Biochemist: What is the target, and where does the binder sit?

Structural biologist: It is a bacterial erythrocyte membrane binding protein, possibly a single domain of it. The binder is a nanobody modelled against a mostly helical surface. All structures and binding effects here are computed, not measured.

Biochemist: The target sequence is: MNQAIQSVTSTENALNGDANLQRAKTEATQAIDNLTHLNTPQKTALKQQVNAAQRVSGVTDLKNSATSLNNAMDQLKQANC

The starting nanobody is: EVQLVESGGGLVQAGGSLRLSCAASGFISDILLTDWYRQAPGKQRVVVASIISNGGTEYSNSVKGRFTISRDNAKNTVYLQMNSLKPEDTAVYYCAAFIRARGRYTPLYYWGQGTQVTVSS

In silico complex, binder last:
């Protein structure tokens, strides 16, 4: 009896969490694509990790890592000119 | 702590071959991407080859067909096989990788120390 109620509640929570997670993934993917100093394999690897993330906090951490890498690549480009 | 160590550099005649190694050590959960860079004297450091964890590879036009990147997951090691070497391949070669350390959720980008490759005419 109570198992059916718990199953419905768990499904609703999963759907709501999945929508928030999917929105975060879409935004992170767009942010990574807009970075200007990463190469294609770097963007691909970061986006694969975004797609595999299970939590919004993990997606946020990946966005931060991508930004940090982009800044490092920009600095590397300037070191010999 | 996670570390990357390159090896296999040296002096070689034009037309020769070298195989570079990039060994990752430490408590590693995943290696998501490895890039090989090179930096010739007075030039910017540029990517010449990349391998993603799913096996996808990419090469710069200057090395395509001559260099091959490969991975040995059992050893956490990535190789760069360099064939048909030319004097313009003379550079310090660096590996760098996106690595998720055990106990961390977010991968970080680590750098090796570099290995010198010199190709004489």
């Amino acid at each position: 009896m109570n198992q059916a109620i718990q199953s419905v509640t768990s499904t609703e929570n999963a759907l709501n969490g999945d929508a928030n997670l999917q929105r975060a993934k879409t935004e992170a993917t767009q942010a990574i694509d807009n970075l200007t100093h990463l190469n294609t394999p770097q963007k691909t690897a970061l986006k694969q990790q975004v797609n595999a993330a299970q939590r919004v906090s993990g997606v946020t951490d990946l966005k931060n890592s991508a930004t940090s890498l982009n800044n490092a690549m920009d600095q590397l480009k300037q070191a010999n000119c | 702590e996670v570390q990357l160590v390159e090896s296999g550099g040296g002096l070689v005649q034009a037309g020769g071959s070298l195989r570079l190694s990039c060994a990752a050590s430490g408590f590693i959960s995943d290696i998501l991407l490895t890039d090989w860079y090179r930096q010739a004297p007075g030039k910017q450091r540029v990517v010449v080859a990349s391998i993603i964890s799913n096996g996808g590879t990419e090469y710069s036009n200057s090395v395509k067909g001559r260099f091959t990147i490969s991975r040995d997951n059992a050893k956490n090691t990535v190789y760069l096989q360099m064939n048909s070497l030319k004097p313009e391949d003379t550079a310090v070669y660096y590996c760098a990788a996106f690595i998720r350390a055990r106990g961390r959720y977010t991968p970080l980008y680590y750098w090796g120390q570099g290995t010198q490759v010199t190709v004489s005419s």

Numbering runs sequentially along each chain, without an antibody scheme. What happens on swapping the binder's isoleucine 52 to threonine, in CDR2?

Structural biologist: That variant is far inferior to the start by the score. Ile52 rests against target Pro41 and Thr44, whereas with threonine the nanobody cannot be placed reliably. A smaller, more polar side chain probably covers that patch poorly.

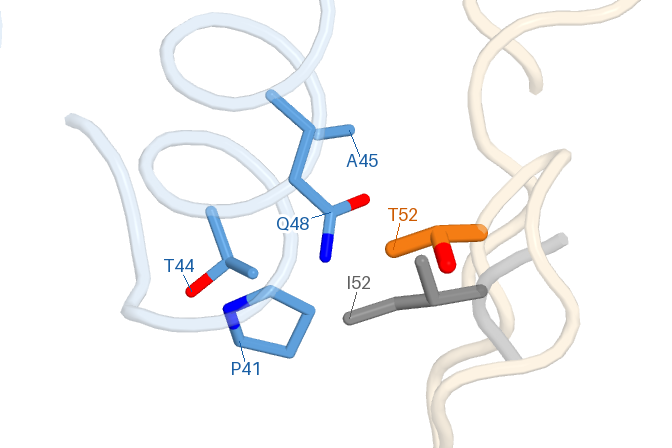
Isoleucine 52 to threonine beside target Pro41 and Thr44, with the old side chain gray, the new one orange and target residues blue. Throughout, dashed lines are the polar contacts of just the one model drawn; only those that persist from model to model count as bonds in the text.

Biochemist: And isoleucine 52 to aspartate, with phenylalanine 98 to leucine in CDR3?

Structural biologist: By the score, far inferior to the start. Ile52 meets target Pro41 and Thr44, and Phe98 meets target Leu46 and Leu69, but the variant has no dependable pose. Burying a charge could be costly, though this pair cannot separate the swaps.

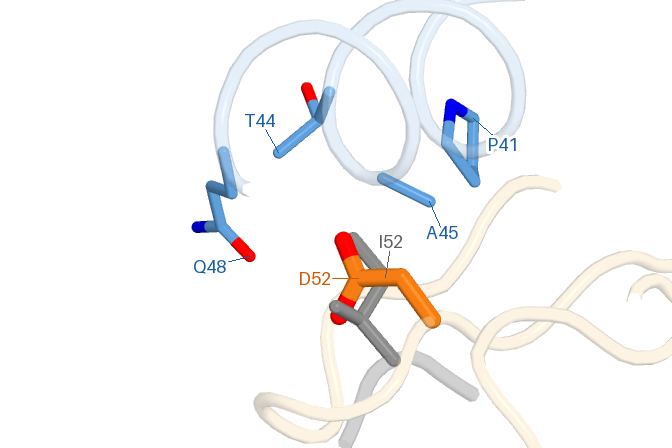
Isoleucine 52 to aspartate near target Pro41, Thr44, Ala45 and Gln48.

Biochemist: What about asparagine 54 to glycine, in CDR2?

Structural biologist: It is about level, so the start remains the best design so far. Asn54 only grazes target Gln48, and glycine makes no lasting contact. Binder Ile52 also loses its contact with target Thr44, apparently at little cost.

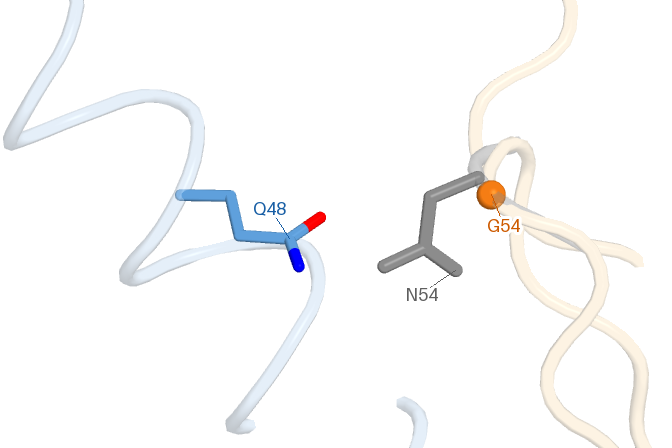
Asparagine 54 to glycine beside target Gln48.

Biochemist: Isoleucine 52 to alanine, together with phenylalanine 98 to leucine?

Structural biologist: The pair is far inferior to the start by the score. The contacts with target Pro41, Thr44, Leu46 and Leu69 give way to an uncertain placement. Both swaps remove nonpolar surface, but neither can be blamed individually.

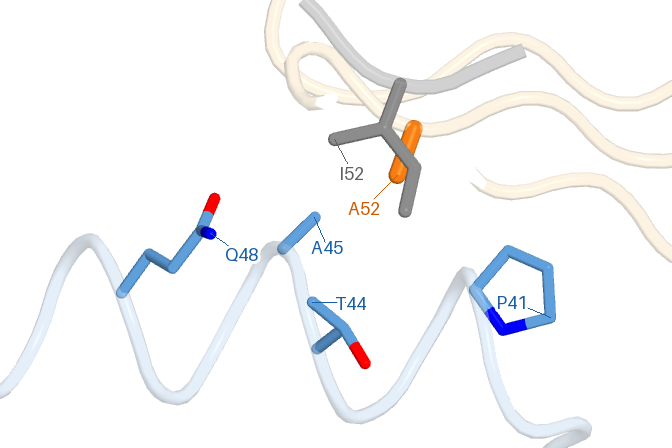
Isoleucine 52 to alanine near target Pro41 and Thr44.

Biochemist: How does serine 50 to valine fare, in CDR2?

Structural biologist: It is far inferior by the score, and the start stays. Ser50 lies against target Pro41, and no convincing pose emerges with valine. The branched side chain may crowd the proline ring.

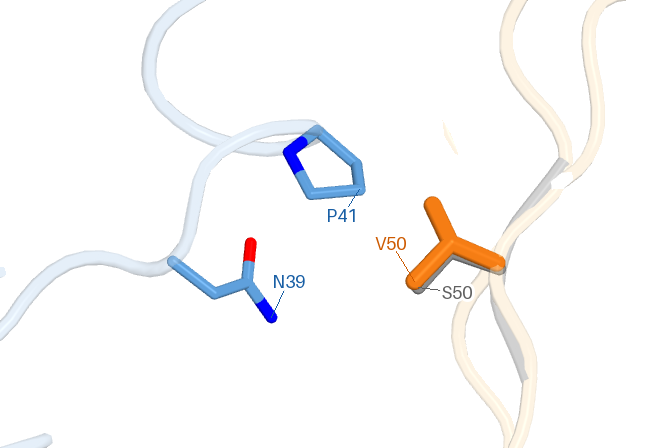
Serine 50 to valine, laid onto the earlier design's pose, near target Asn39 and Pro41.

Biochemist: In CDR3, what about arginine 100 to isoleucine plus tyrosine 105 to proline?

Structural biologist: This variant is superior by the score and becomes the best design so far. Arg100 hydrogen-bonds to target Gln49, which Ile100 merely brushes. Neither Tyr105 nor Pro105 touches the target consistently here, so the contacts don't explain the gain. Proline might stiffen the loop, but either swap could be responsible.

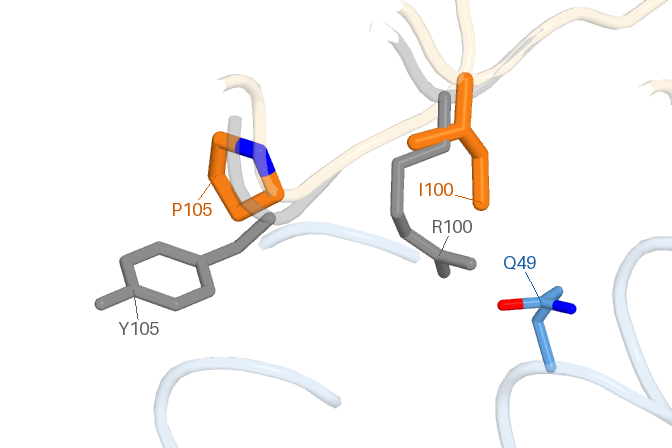
Arginine 100 to isoleucine and tyrosine 105 to proline, with target Gln49.

Biochemist: On that design, leucine 32 to glutamine, in CDR1?

Structural biologist: Far inferior by the score, so leucine stays. Leu32 leans on target Gln49, while the variant has no reliable placement. Leucine may cover the nonpolar stem of that target side chain better than an amide can.

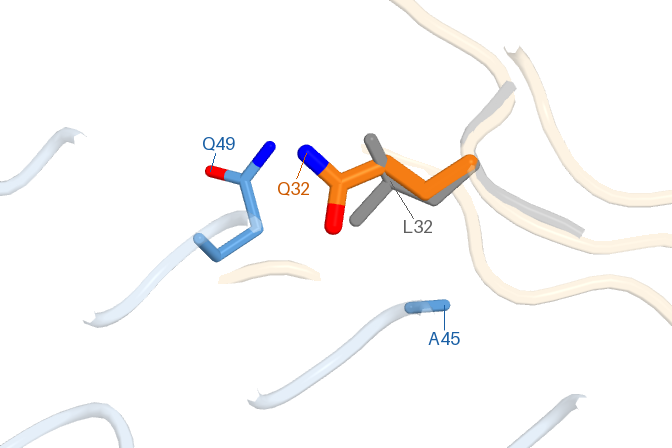
Leucine 32 to glutamine, overlaid on the earlier pose, near target Ala45 and Gln49.

Biochemist: And threonine 106 to glycine, in CDR3?

Structural biologist: By the score it is superior to the best design so far, and it is carried forward. Thr106 sits against target Asp61, whereas Gly106 just skims target Ser65. Binder Pro107 gains a contact with that serine, so glycine's backbone freedom may let its neighbour settle closer.

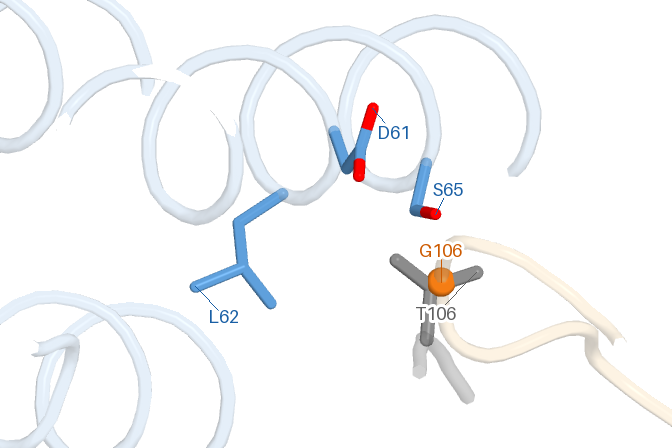
Threonine 106 to glycine near target Asp61, Leu62 and Ser65.

Biochemist: What does phenylalanine 98 to tyrosine do?

Structural biologist: The variant is far inferior by the score and is dropped. Phe98 nestles against target Leu46 and Leu69, but with tyrosine the pose is uncertain. The added hydroxyl probably lacks room or a hydrogen-bond partner among those leucines.

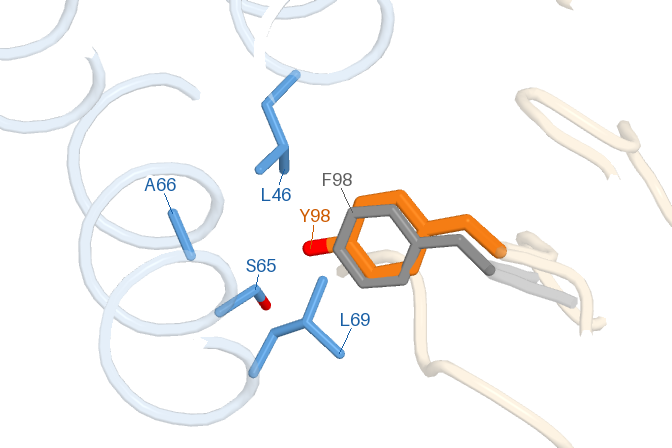
Phenylalanine 98 to tyrosine near target Leu46, Ser65, Ala66 and Leu69.

Biochemist: Tyrosine 109 to arginine, also in CDR3?

Structural biologist: Against the best design so far, it is far inferior by the score. Tyr109 covers target Leu69 and Met73, and arginine yields no trustworthy pose. A flexible, charged side chain seems a poor substitute for a ring on that greasy surface.

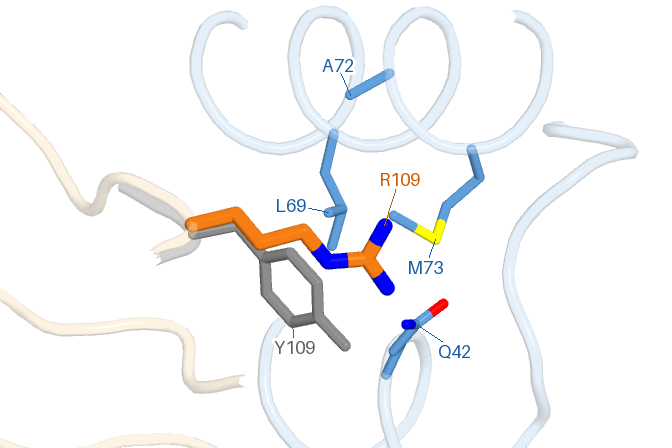
Tyrosine 109 to arginine, laid onto the earlier pose, near target Gln42, Leu69 and Met73.

Biochemist: How about aspartate 30 to serine, in CDR1?

Structural biologist: The score is essentially unchanged, and the swap is not kept. Asp30 makes only glancing contact with target Gln49, and serine has no steady partner, which suggests a peripheral position.

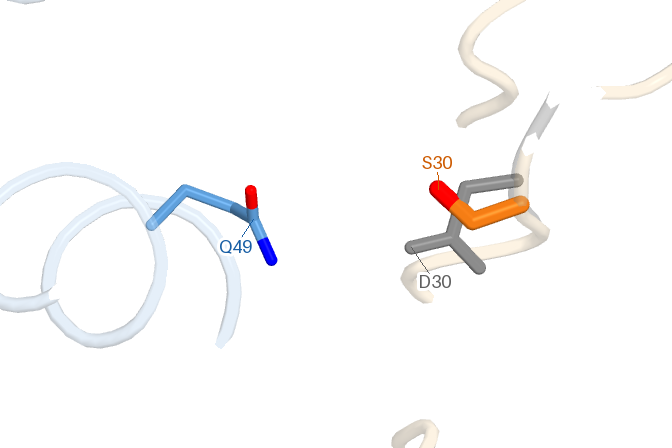
Aspartate 30 to serine beside target Gln49.

Biochemist: And phenylalanine 98 to leucine alone?

Structural biologist: It is superior by the score, giving a new best design so far. Leu98 keeps the contact with target Leu46 and gives up Leu69. That loss doesn't explain the gain, though a compact nonpolar side chain may fit more comfortably. This points to position 52 as the trouble in the earlier pairs, although their CDR3 differed.

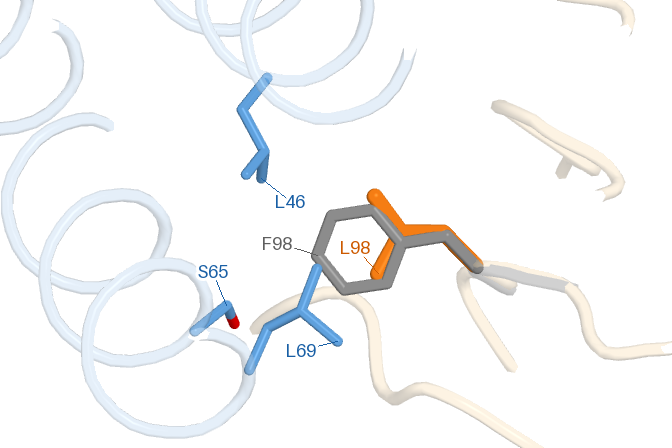
Phenylalanine 98 to leucine near target Leu46, Ser65 and Leu69.

Biochemist: What about isoleucine 52 to aspartate, with leucine 98 to phenylalanine?

Structural biologist: Far inferior by the score, so neither is kept. Ile52 touches target Pro41 and Thr44, and Leu98 touches target Leu46, but the variant cannot be positioned with confidence. Earlier designs accommodate Phe98, making aspartate the likelier main cause, though it isn't isolated.

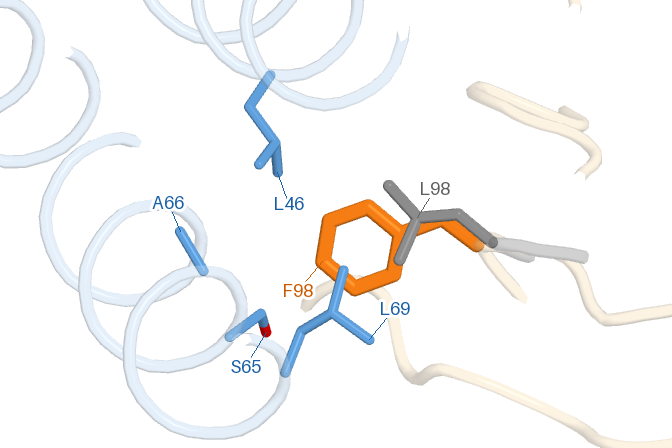
Leucine 98 to phenylalanine near target Leu46 and Leu69.

Biochemist: Aspartate 35 to glycine, in CDR1?

Structural biologist: By the score, that is far inferior to the best design so far. Asp35 hydrogen-bonds to target Gln42, and with glycine no clear pose remains. Losing that bond is a plausible cause, as is a looser backbone.

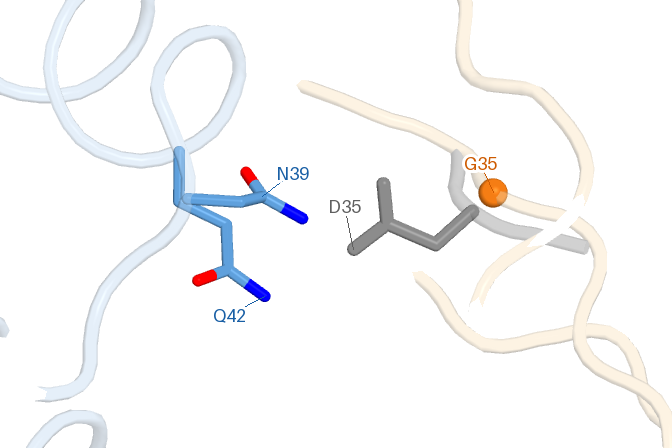
Aspartate 35 to glycine, overlaid on the earlier pose, near target Asn39 and Gln42.

Biochemist: How does asparagine 54 to tyrosine compare?

Structural biologist: It roughly ties with the best design so far, so asparagine stays. A faint contact with target Gln48 becomes a backbone hydrogen bond, and binder Ile52 gains target Ala45. However, binder Arg45 loses its backbone hydrogen bond to target Asn80, so the changes may cancel.

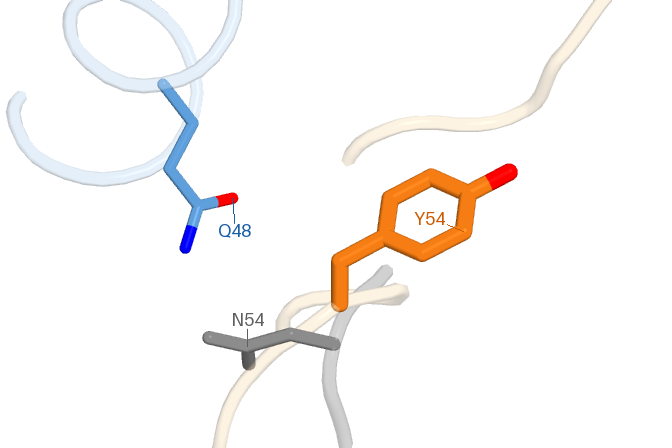
Asparagine 54 to tyrosine beside target Gln48.

Biochemist: And aspartate 35 to serine, with proline 107 to tyrosine in CDR3?

Structural biologist: That combination is far inferior by the score and is set aside. Asp35 bonds to target Gln42, while Pro107 fits against target Leu62 and Ser65, with a backbone hydrogen bond to the latter. The variant's placement is unreliable. Serine may be too short, or tyrosine may disrupt the loop.

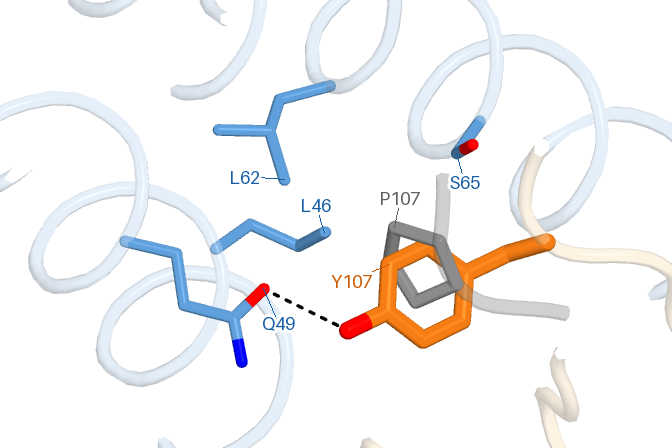
Proline 107 to tyrosine near target Leu46, Gln49, Leu62 and Ser65.

Biochemist: Which design is best overall?

Structural biologist: The one combining phenylalanine 98 to leucine, arginine 100 to isoleucine, tyrosine 105 to proline and threonine 106 to glycine. It is far superior to the start by the score, with a confidently predicted interface in which Pro105 now meets target Asp61.

Its sequence is: EVQLVESGGGLVQAGGSLRLSCAASGFISDILLTDWYRQAPGKQRVVVASIISNGGTEYSNSVKGRFTISRDNAKNTVYLQMNSLKPEDTAVYYCAALIIARGRPGPLYYWGQGTQVTVSS

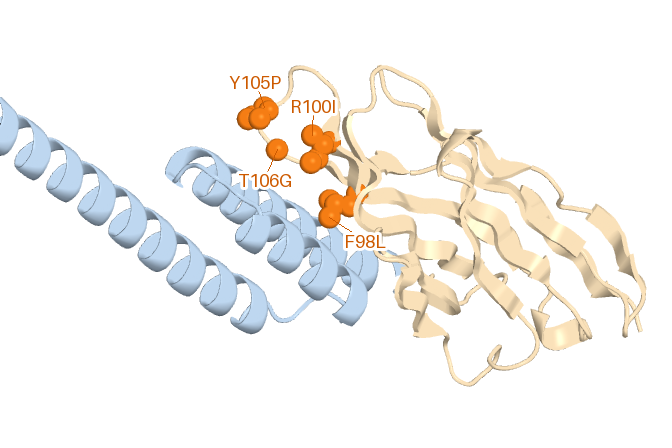
The whole final complex, with the target pale blue, the binder pale orange and side chains that differ from the start as orange spheres.

Biochemist: So what does this target want from a binder?

Structural biologist: The predictions favor close nonpolar coverage of its helices: binder Ile52 on target Pro41 and Thr44, Leu32 on target Gln49, Leu98 on target Leu46, and the Tyr109 ring on target Leu69 and Met73. They also favor a small serine at binder position 50 and Asp35 as a hydrogen-bond partner for target Gln42.

In CDR3, they prefer flexible Gly106 beside Pro107, plus Ile100 and Pro105 as a pair. The framework reaches target Leu76 and Asn80, though no swap tests those binder residues, while binder positions 30 and 54 tolerate the changes tried. The predictions argue against small or polar replacements at binder position 52, glutamine at 32, valine at 50, tyrosine at 98, arginine at 109, and removing Asp35.